# Substitutions in a minibinder against a bacterial SUI1 domain-containing protein

The target was a bacterial SUI1 domain-containing protein.

Target sequence: MSTTRLVFSTACDNRCKKCGKALKKCRCIASSQLKTKAPNQTIKIQYEKKGRKGNGVCVITNLTLPSAELKTLAKELKTKCGSGGSIKDQQIEIQGDHREIIKAALEEKQYKVKIAGA

Starting binder sequence: SNFMIMLIKNFIDFIDDLLEANEKYYPEYDEDDFDIYEANAKKVMGNDKDLLLAIDIARELNRKKELPSKETRKLYRKAKRKLEKRLREAQ

Structure prediction before any mutation:
Amino acid sequence: MSTTRLVFSTACDNRCKKCGKALKKCRCIASSQLKTKAPNQTIKIQYEKKGRKGNGVCVITNLTLPSAELKTLAKELKTKCGSGGSIKDQQIEIQGDHREIIKAALEEKQYKVKIAGA
Amino acid sequence: SNFMIMLIKNFIDFIDDLLEANEKYYPEYDEDDFDIYEANAKKVMGNDKDLLLAIDIARELNRKKELPSKETRKLYRKAKRKLEKRLREAQ
Repeated sequence: MSTTRLVFSTACDNRCKKCGKALKKCRCIASSQLKTKAPNQTIKIQYEKKGRKGNGVCVITNLTLPSAELKTLAKELKTKCGSGGSIKDQQIEIQGDHREIIKAALEEKQYKVKIAGA
Repeated sequence: SNFMIMLIKNFIDFIDDLLEANEKYYPEYDEDDFDIYEANAKKVMGNDKDLLLAIDIARELNRKKELPSKETRKLYRKAKRKLEKRLREAQ
């Protein structure tokens, strides 16, 4: 049995489906620029202690999203975890140890995810 | 349930952050965070006036970058004691 992951030959036909021009000449705008979710590096979740009493944060890295999508994702994750958080340097920080909840939520969105330090 | 226990523990940590505020440090929260804590407070404690008031005061202090007064710290500790009681009931 071979692993058929893969190789469909993509791509000799990189034309815009709306206008039919080659992508380098395409002037269709806006939503096609926001559709590029390249398959990405594995997202990393790391729990870091920040406080003296053991209060820590989950730091989510390797996100390659536009700022608006990053903000939406951060709000969704904060809501699922029931805690606050912020975005710093293209990374999402969520207060508290919620690594498994965050991993499950991101995997549900079809991201590859690992928890660092396990 | 485990989700309820998680929410209660998150609240205790939130209150502890607020109590740790001093001239060298105060917690940094986004405005949205207070909406999340308010909604979760209603889930775990109903319309408990002390907890909801504590969240309202914390929102205002965060906006103004002000430290809590002695009276506000007493309210925070009272809210924390209620949360700790609810945690024992949920476990």

All structures and binding outcomes described here were computed, not measured.

## The first helix and the edge of the second

The first variant put glutamate in place of the binder's Met6 and aspartate in place of Glu20. Its predicted hold on the target was looser than that of the starting design, which remained the template, the best design so far. Met6 had rested against the target's Cys81, His98 and Ile101, whereas glutamate made no lasting contact. Asp20 gained a salt bridge to the target's Arg52, but that probably could not offset putting a charge on a largely nonpolar patch.

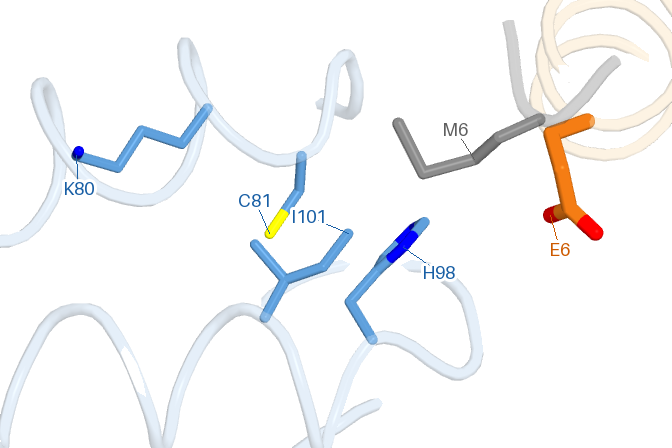
Glutamate in place of Met6 near the target's Cys81, His98 and Ile101, with the old side chain gray, the new one orange and target residues blue. Dashes in these pictures mark polar contacts in a single prediction; only those that persist from model to model count as bonds in the text.

In silico, leucine in place of Asp33 lowered affinity sharply. The aspartate had formed a salt bridge with the target's Lys78, packed against Gly84 and hydrogen-bonded to the Gly85 backbone. With leucine, the binder could not be placed on the target with confidence. A greasy side chain cannot satisfy an exposed backbone polar group, which may have been the problem.

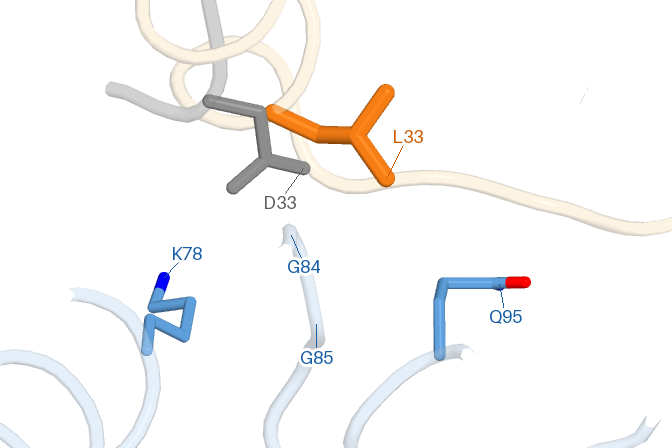
Leucine in place of Asp33, with the target's Lys78, Gly84 and Gly85.

## The loop and its neighboring helices

Arginine in place of Pro27 had a favorable predicted effect on binding, and this variant became the template. Proline had made no stable contact, while arginine lay against the target's Gln95. Its length presumably let the binder's loop reach a target strand that proline could not.

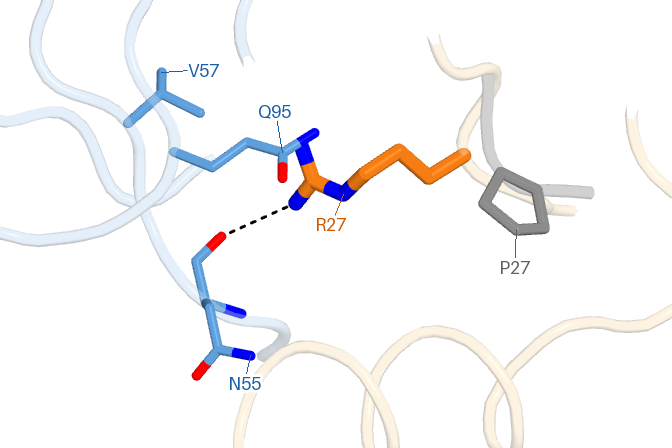
Arginine in place of Pro27, with the target's Asn55, Val57 and Gln95.

With arginine in place of Tyr29 and methionine in place of Ile36, the modelled hold was tighter, and both were carried forward. Neither residue at position 29 engaged the target. Ile36 had packed against the target's Lys78 and Gly82, and methionine shifted to Gly82 and Ser83. A flexible, unbranched chain may have suited that shallow surface, but its effect was not isolated, and the binder's Asp17 and Tyr37 lost contacts.

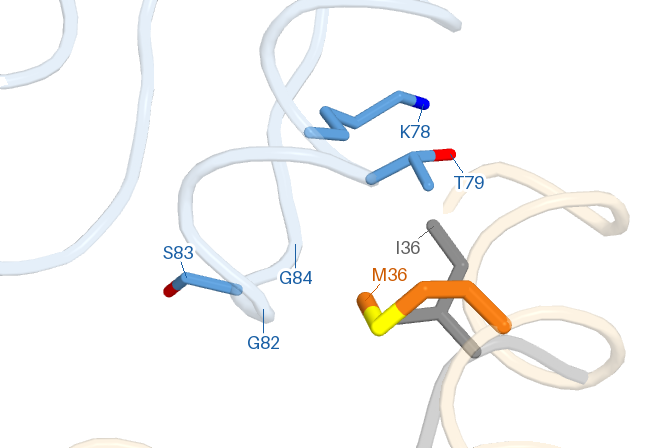
Methionine in place of Ile36, with the target's Lys78, Gly82 and Ser83.

The next variant had tryptophan in place of Asp17, proline in place of Ala21, tyrosine back in place of Arg29 and serine in place of Asp33. It was computed to raise affinity and became the template.

Asp17, Ala21 and Arg29 had all lacked firm contacts. Trp17 now spread across the target's Lys50, Gly51, Asn55, Gly56 and Gln95, plausibly because glycines leave room for a broad, flat ring. Pro21 met the target's Arg52, and Tyr29 packed against its Gly84 and Gln95, hydrogen-bonding to the latter. The binder's Asp13 also gained hydrogen bonds to that glutamine.

Ser33 gave up the salt bridge to the target's Lys78 but kept the Gly84 packing and the Gly85 backbone bond. Taken with the leucine result, this suggested that a small hydrogen-bonding side chain mattered more here than charge. No single substitution could be credited with the gain.

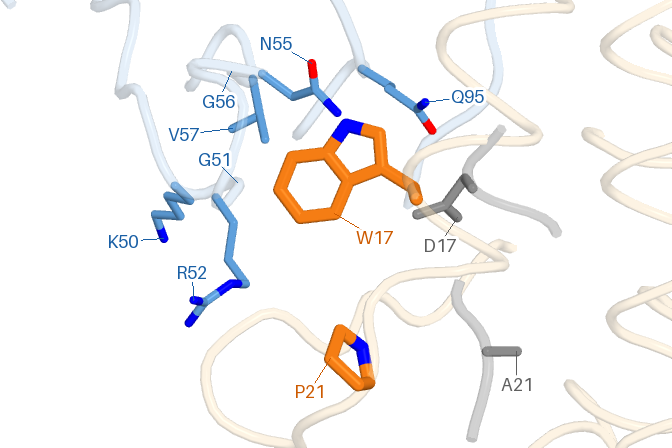
Tryptophan in place of Asp17 and proline in place of Ala21, with the target's Lys50, Gly51, Arg52, Asn55, Gly56 and Gln95.

## The first helix and the target's glycine-rich loop

The predicted effect of aspartate in place of Asn10, together with methionine in place of Trp17, was unfavorable. Asn10 had hydrogen-bonded to the target's His98 and the backbone of Cys81 and Gly82, but aspartate only packed against Gly82. Unlike asparagine, it has no amide to donate hydrogen bonds. Methionine covered just the target's Asn55 and Gln95, so either substitution could have been costly.

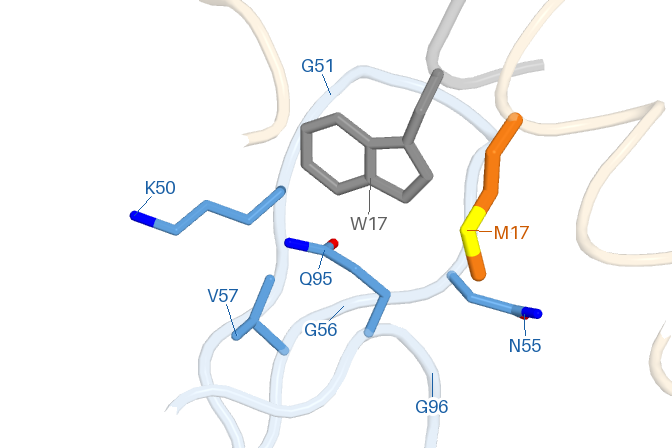
Methionine in place of Trp17, with the target's Lys50, Gly51, Asn55, Gly56 and Gln95.

Another variant combined isoleucine in place of Leu7, phenylalanine in place of Trp17, glutamate in place of Asp32 and asparagine in place of Tyr37. Its predicted hold was much looser. Position 7 still grazed the target's Gly82, and Glu32 kept the salt bridge to its Lys78 while adding contact with Lys75. The likelier culprits were the aromatic positions. Phe17 reached only the target's Asn55, and Asn37 lost tyrosine's packing on Ser83 and Gly84 along with its bond to the Gly84 backbone.

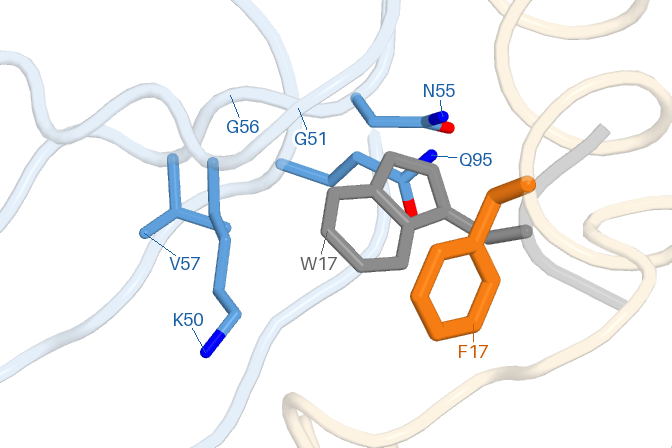
Phenylalanine in place of Trp17, with the target's Lys50, Gly51, Asn55, Gly56 and Gln95.

In silico, leucine in place of Met6 left affinity about the same, and the template kept methionine. By now Met6 only brushed the target's Lys80, Cys81, His98 and Ile101, and leucine brushed all but Lys80. Either nonpolar side chain seemed adequate at this edge.

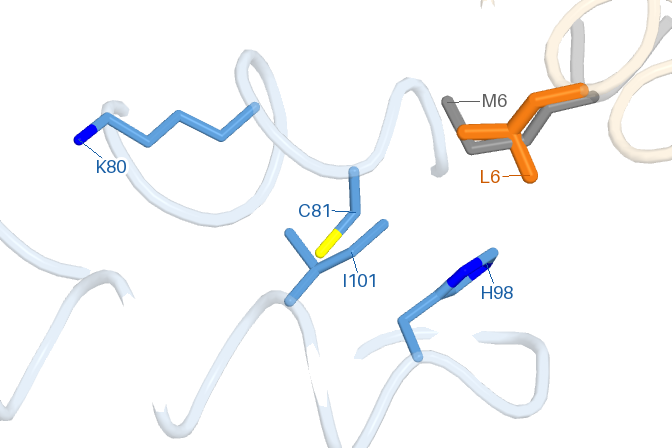
Leucine in place of Met6, with the target's Lys80, Cys81, His98 and Ile101.

Alanine in place of Leu7, glutamate in place of Trp17 and lysines in place of Glu66 and Glu71 were together unfavorable for predicted binding. Positions 66 and 71 stayed clear of the target, and alanine lost only a marginal contact with its Gly82. Glu17 scarcely reached the target's Asn55, so losing the ring was the most plausible cause. As with methionine and phenylalanine at 17, the binder's Asp13 also lost its bonds to the target's Gln95.

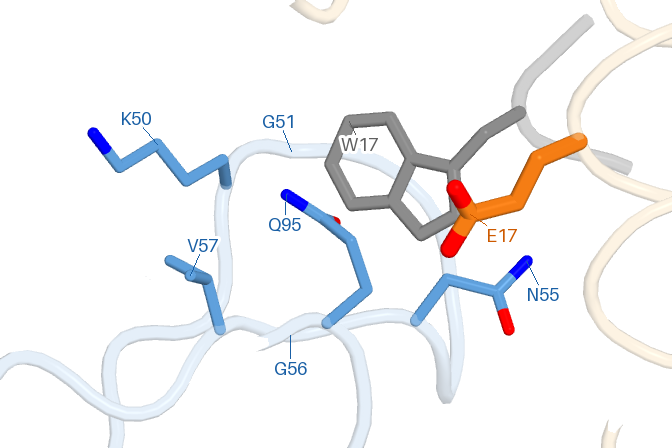
Glutamate in place of Trp17, with the target's Lys50, Gly51, Asn55, Gly56 and Gln95.

## The second helix and the loop leading into it

With isoleucine in place of Asp32 and threonine in place of Asn40, the computed hold was far looser. Isoleucine packed against the target's Lys75 but could not replace aspartate's salt bridge to Lys78. Threonine lost only a glancing contact with the target's Gly82, which made the missing charge pair the stronger suspect.

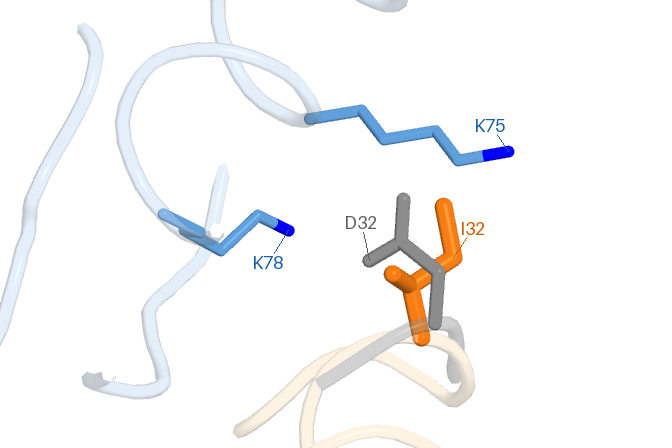
Isoleucine in place of Asp32, with the target's Lys75 and Lys78.

Proline in place of Glu28 plus lysine in place of Arg63 was expected to lower affinity. Position 63 made no sustained contact either way. The backbone of Glu28 had hydrogen-bonded to the target's Ser86, which proline hardly touched. Proline lacks a backbone NH and restricts loop shape, and either could have broken that bond. The binder's Trp17 also slipped off the target's Lys50 and Gly51.

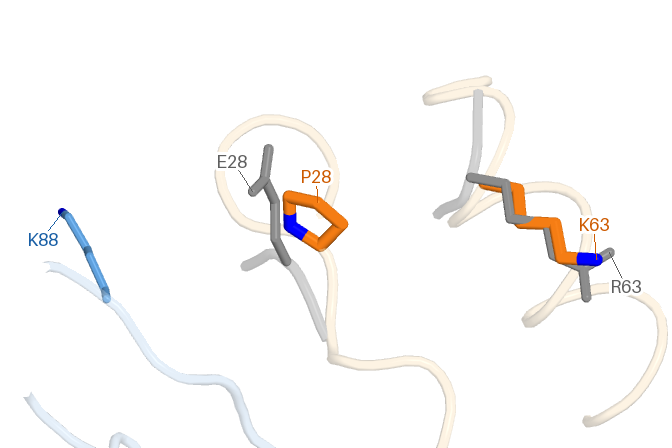
Proline in place of Glu28 and lysine in place of Arg63, with the target's Lys88.

Leucine in place of Glu20 had essentially no predicted effect on binding and was not kept. Glutamate had packed against the target's Arg52 and hydrogen-bonded to its backbone, while leucine made no persistent contact. Those interactions apparently contributed little, perhaps because water competes well for exposed polar groups.

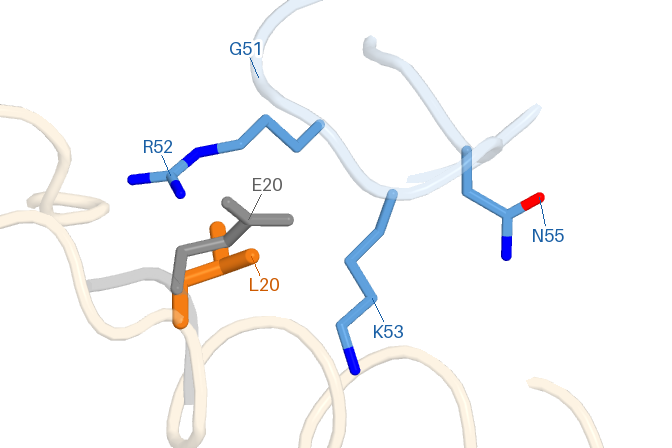
Leucine in place of Glu20, with the target's Gly51, Arg52, Lys53 and Asn55.

Tryptophan in place of Arg27 and glutamate in place of Asp32 gave a much looser modelled hold. In this template, Arg27 packed against the target's Val57 and formed a salt bridge with Glu93, and tryptophan did neither. Glu32 preserved the bridge to the target's Lys78, which pointed toward position 27. However, both variants carrying Glu32 fared badly, so it could not be cleared.

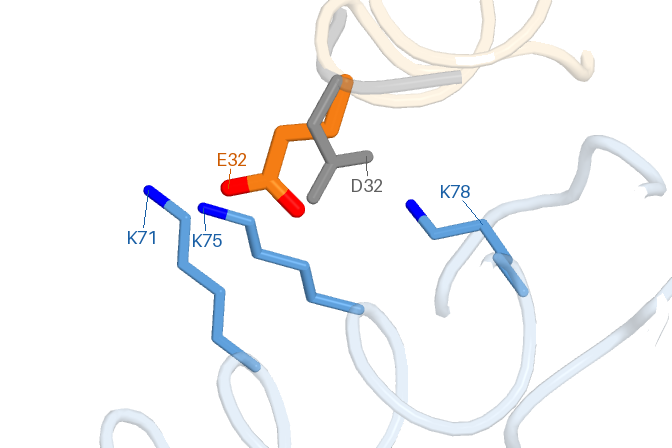
Glutamate in place of Asp32, with the target's Lys71, Lys75 and Lys78.

## Around the target's Gln95

In silico, histidines in place of Phe14 and Arg27 lowered affinity greatly. Phe14 had only skimmed the target's Gln95, and neither histidine held a contact. Shorter than arginine and mostly neutral, histidine was probably a poor partner for the target's Glu93, though the substitution at 14 may have added to the loss.

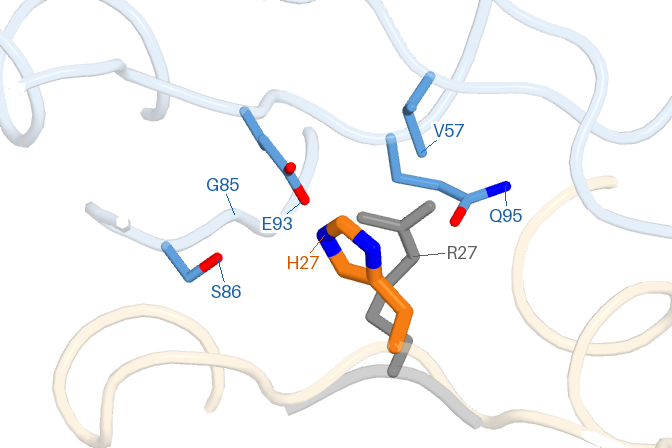
Histidine in place of Arg27, with the target's Val57, Glu93 and Gln95.

The predicted effect of glutamate in place of Asp13 was roughly null, and aspartate stayed. Asp13 had packed against the target's Gln95 and hydrogen-bonded to it through both backbone and side chain, whereas glutamate lay against Asn55. New contacts elsewhere, including a salt bridge from the binder's Asp16 to the target's Lys53, may have compensated.

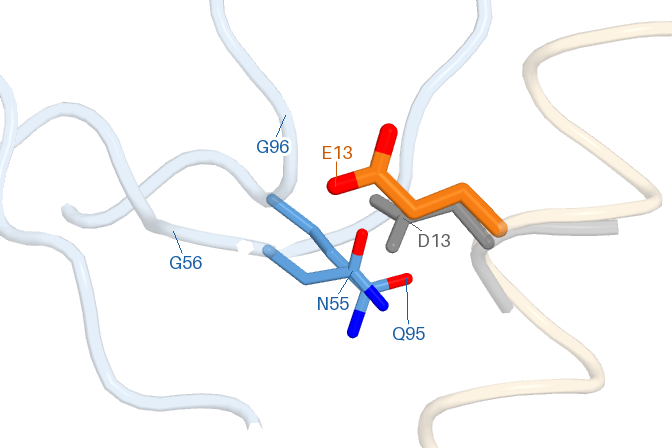
Glutamate in place of Asp13, with the target's Asn55 and Gln95.

With leucine in place of Phe14, the predicted hold was neither clearly tighter nor looser, so the template was unchanged. The faint contact with the target's Gln95 disappeared, suggesting that it had been worth little.

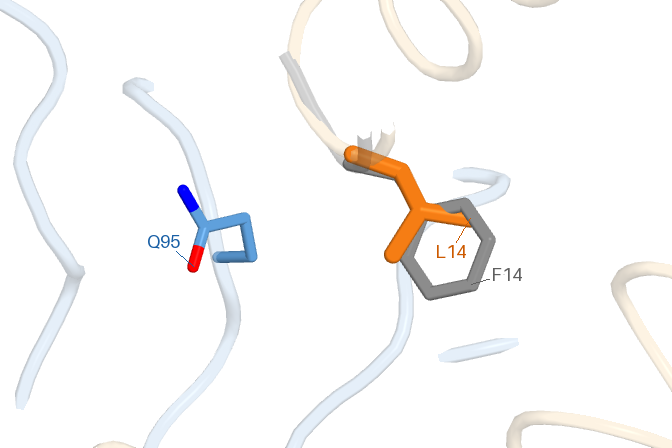
Leucine in place of Phe14, with the target's Gln95.

## The target's Gly82 stretch and the strands beside it

One variant carried serine in place of Asn22, phenylalanine in place of Tyr25, glutamate in place of Met36 and leucine in place of Asn40. It was computed to lower affinity substantially. Ser22 lost a faint contact with the target's Arg52, Phe25 drew back from its Lys50, and Leu40 still just grazed its Gly82. Glu36 left the target's Gly82 and Ser83 for Lys78 and Thr79, hydrogen-bonding to the threonine. Uncovering the Gly82 stretch may have hurt, but these contacts did not fully explain so large a drop.

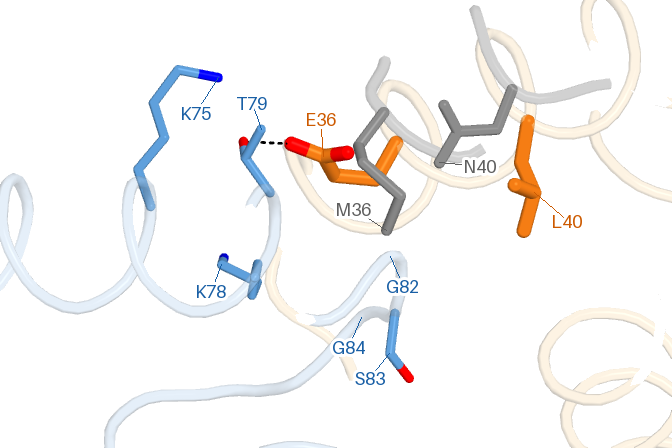
Glutamate in place of Met36 and leucine in place of Asn40, with the target's Lys78, Thr79, Gly82 and Ser83.

Aspartate in place of Glu20, phenylalanine in place of Tyr25, histidine in place of Glu28 and tyrosine in place of Met36 had a strongly unfavorable predicted effect. Asp20 and Phe25 lost the target's Arg52 and Lys50, respectively, and the backbone bond from position 28 moved from the target's Ser86 to Gln95. Tyr36 sat on the target's Thr79 and Gly82 instead of Gly82 and Ser83. Its bulk may have shifted the binder, whose Asp13 let go of the target's Gln95, but the causes could not be separated.

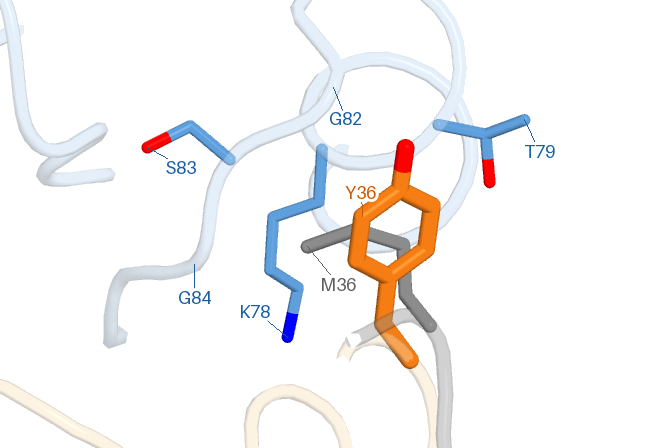
Tyrosine in place of Met36, with the target's Thr79, Gly82 and Ser83.

Tyrosine in place of Phe14 loosened the predicted hold. It lost the light contact with the target's Gln95, but leucine had done so without penalty. The binder's Asp13 and Trp17 also gave up some contact. Perhaps the added hydroxyl disturbed a site better suited to nonpolar side chains, which would fit the histidine variant too.

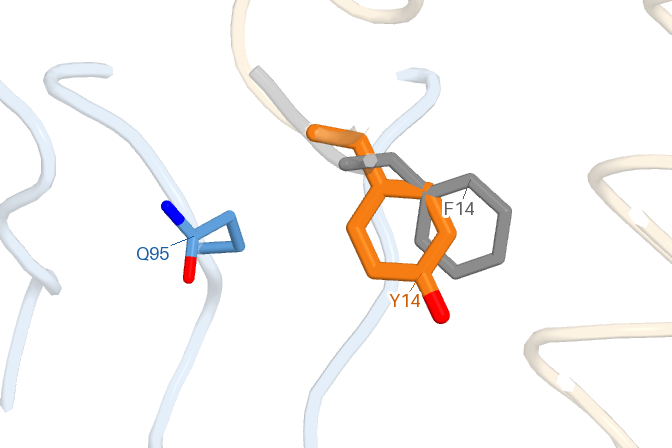
Tyrosine in place of Phe14, with the target's Gln95.

## What the target wants from a binder

The best design overall was the fifth variant, with a confidently modelled interface and far better predicted binding than the start. It retained Trp17, Pro21, Arg27, Ser33 and Met36, with Tyr29 restored.

Final binder sequence: SNFMIMLIKNFIDFIDWLLEPNEKYYREYDEDSFDMYEANAKKVMGNDKDLLLAIDIARELNRKKELPSKETRKLYRKAKRKLEKRLREAQ

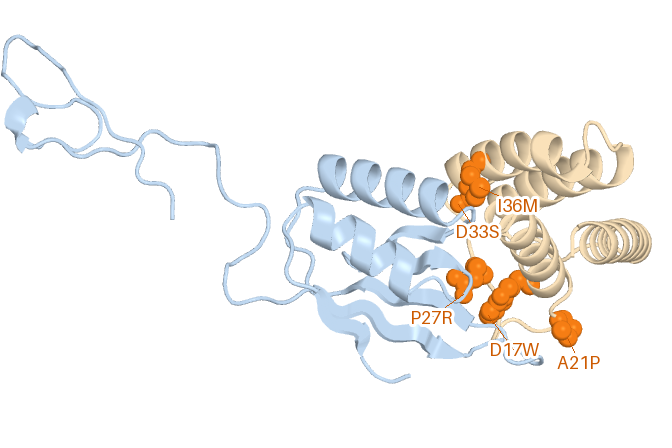
The final complex, with the target pale blue, the binder pale orange and side chains that differ from the start shown as orange spheres.

The predictions favored a broad ring at binder position 17, with tryptophan covering the target's glycine-rich loop, and arginine at 27 to reach the target's Val57 and Glu93. The binder's Pro21, Tyr25 and Tyr29 filled out that side against the target's Arg52, Lys50 and Gln95, respectively.

Along the target's exposed backbone from Cys81 to Ile87, they favored hydrogen-bonding partners: the binder's Asn10, Asp30, Tyr37, the backbone at 28 and a small polar residue at 33. Flexible methionine at 36 covered the target's Gly82 and Ser83, while the binder's Asp30 and Asp32 paired with the target's Lys78. Many of these preferences came from combined substitutions and remained inferences.

Binder positions 6, 14 and 20 tolerated leucine, and 13 tolerated glutamate. The predictions argued most directly against leucine at 33 and tyrosine at 14. Less directly, they argued against shrinking Trp17, replacing Arg27, Asp32 or Tyr37, or putting a charge at 6 or proline at 28.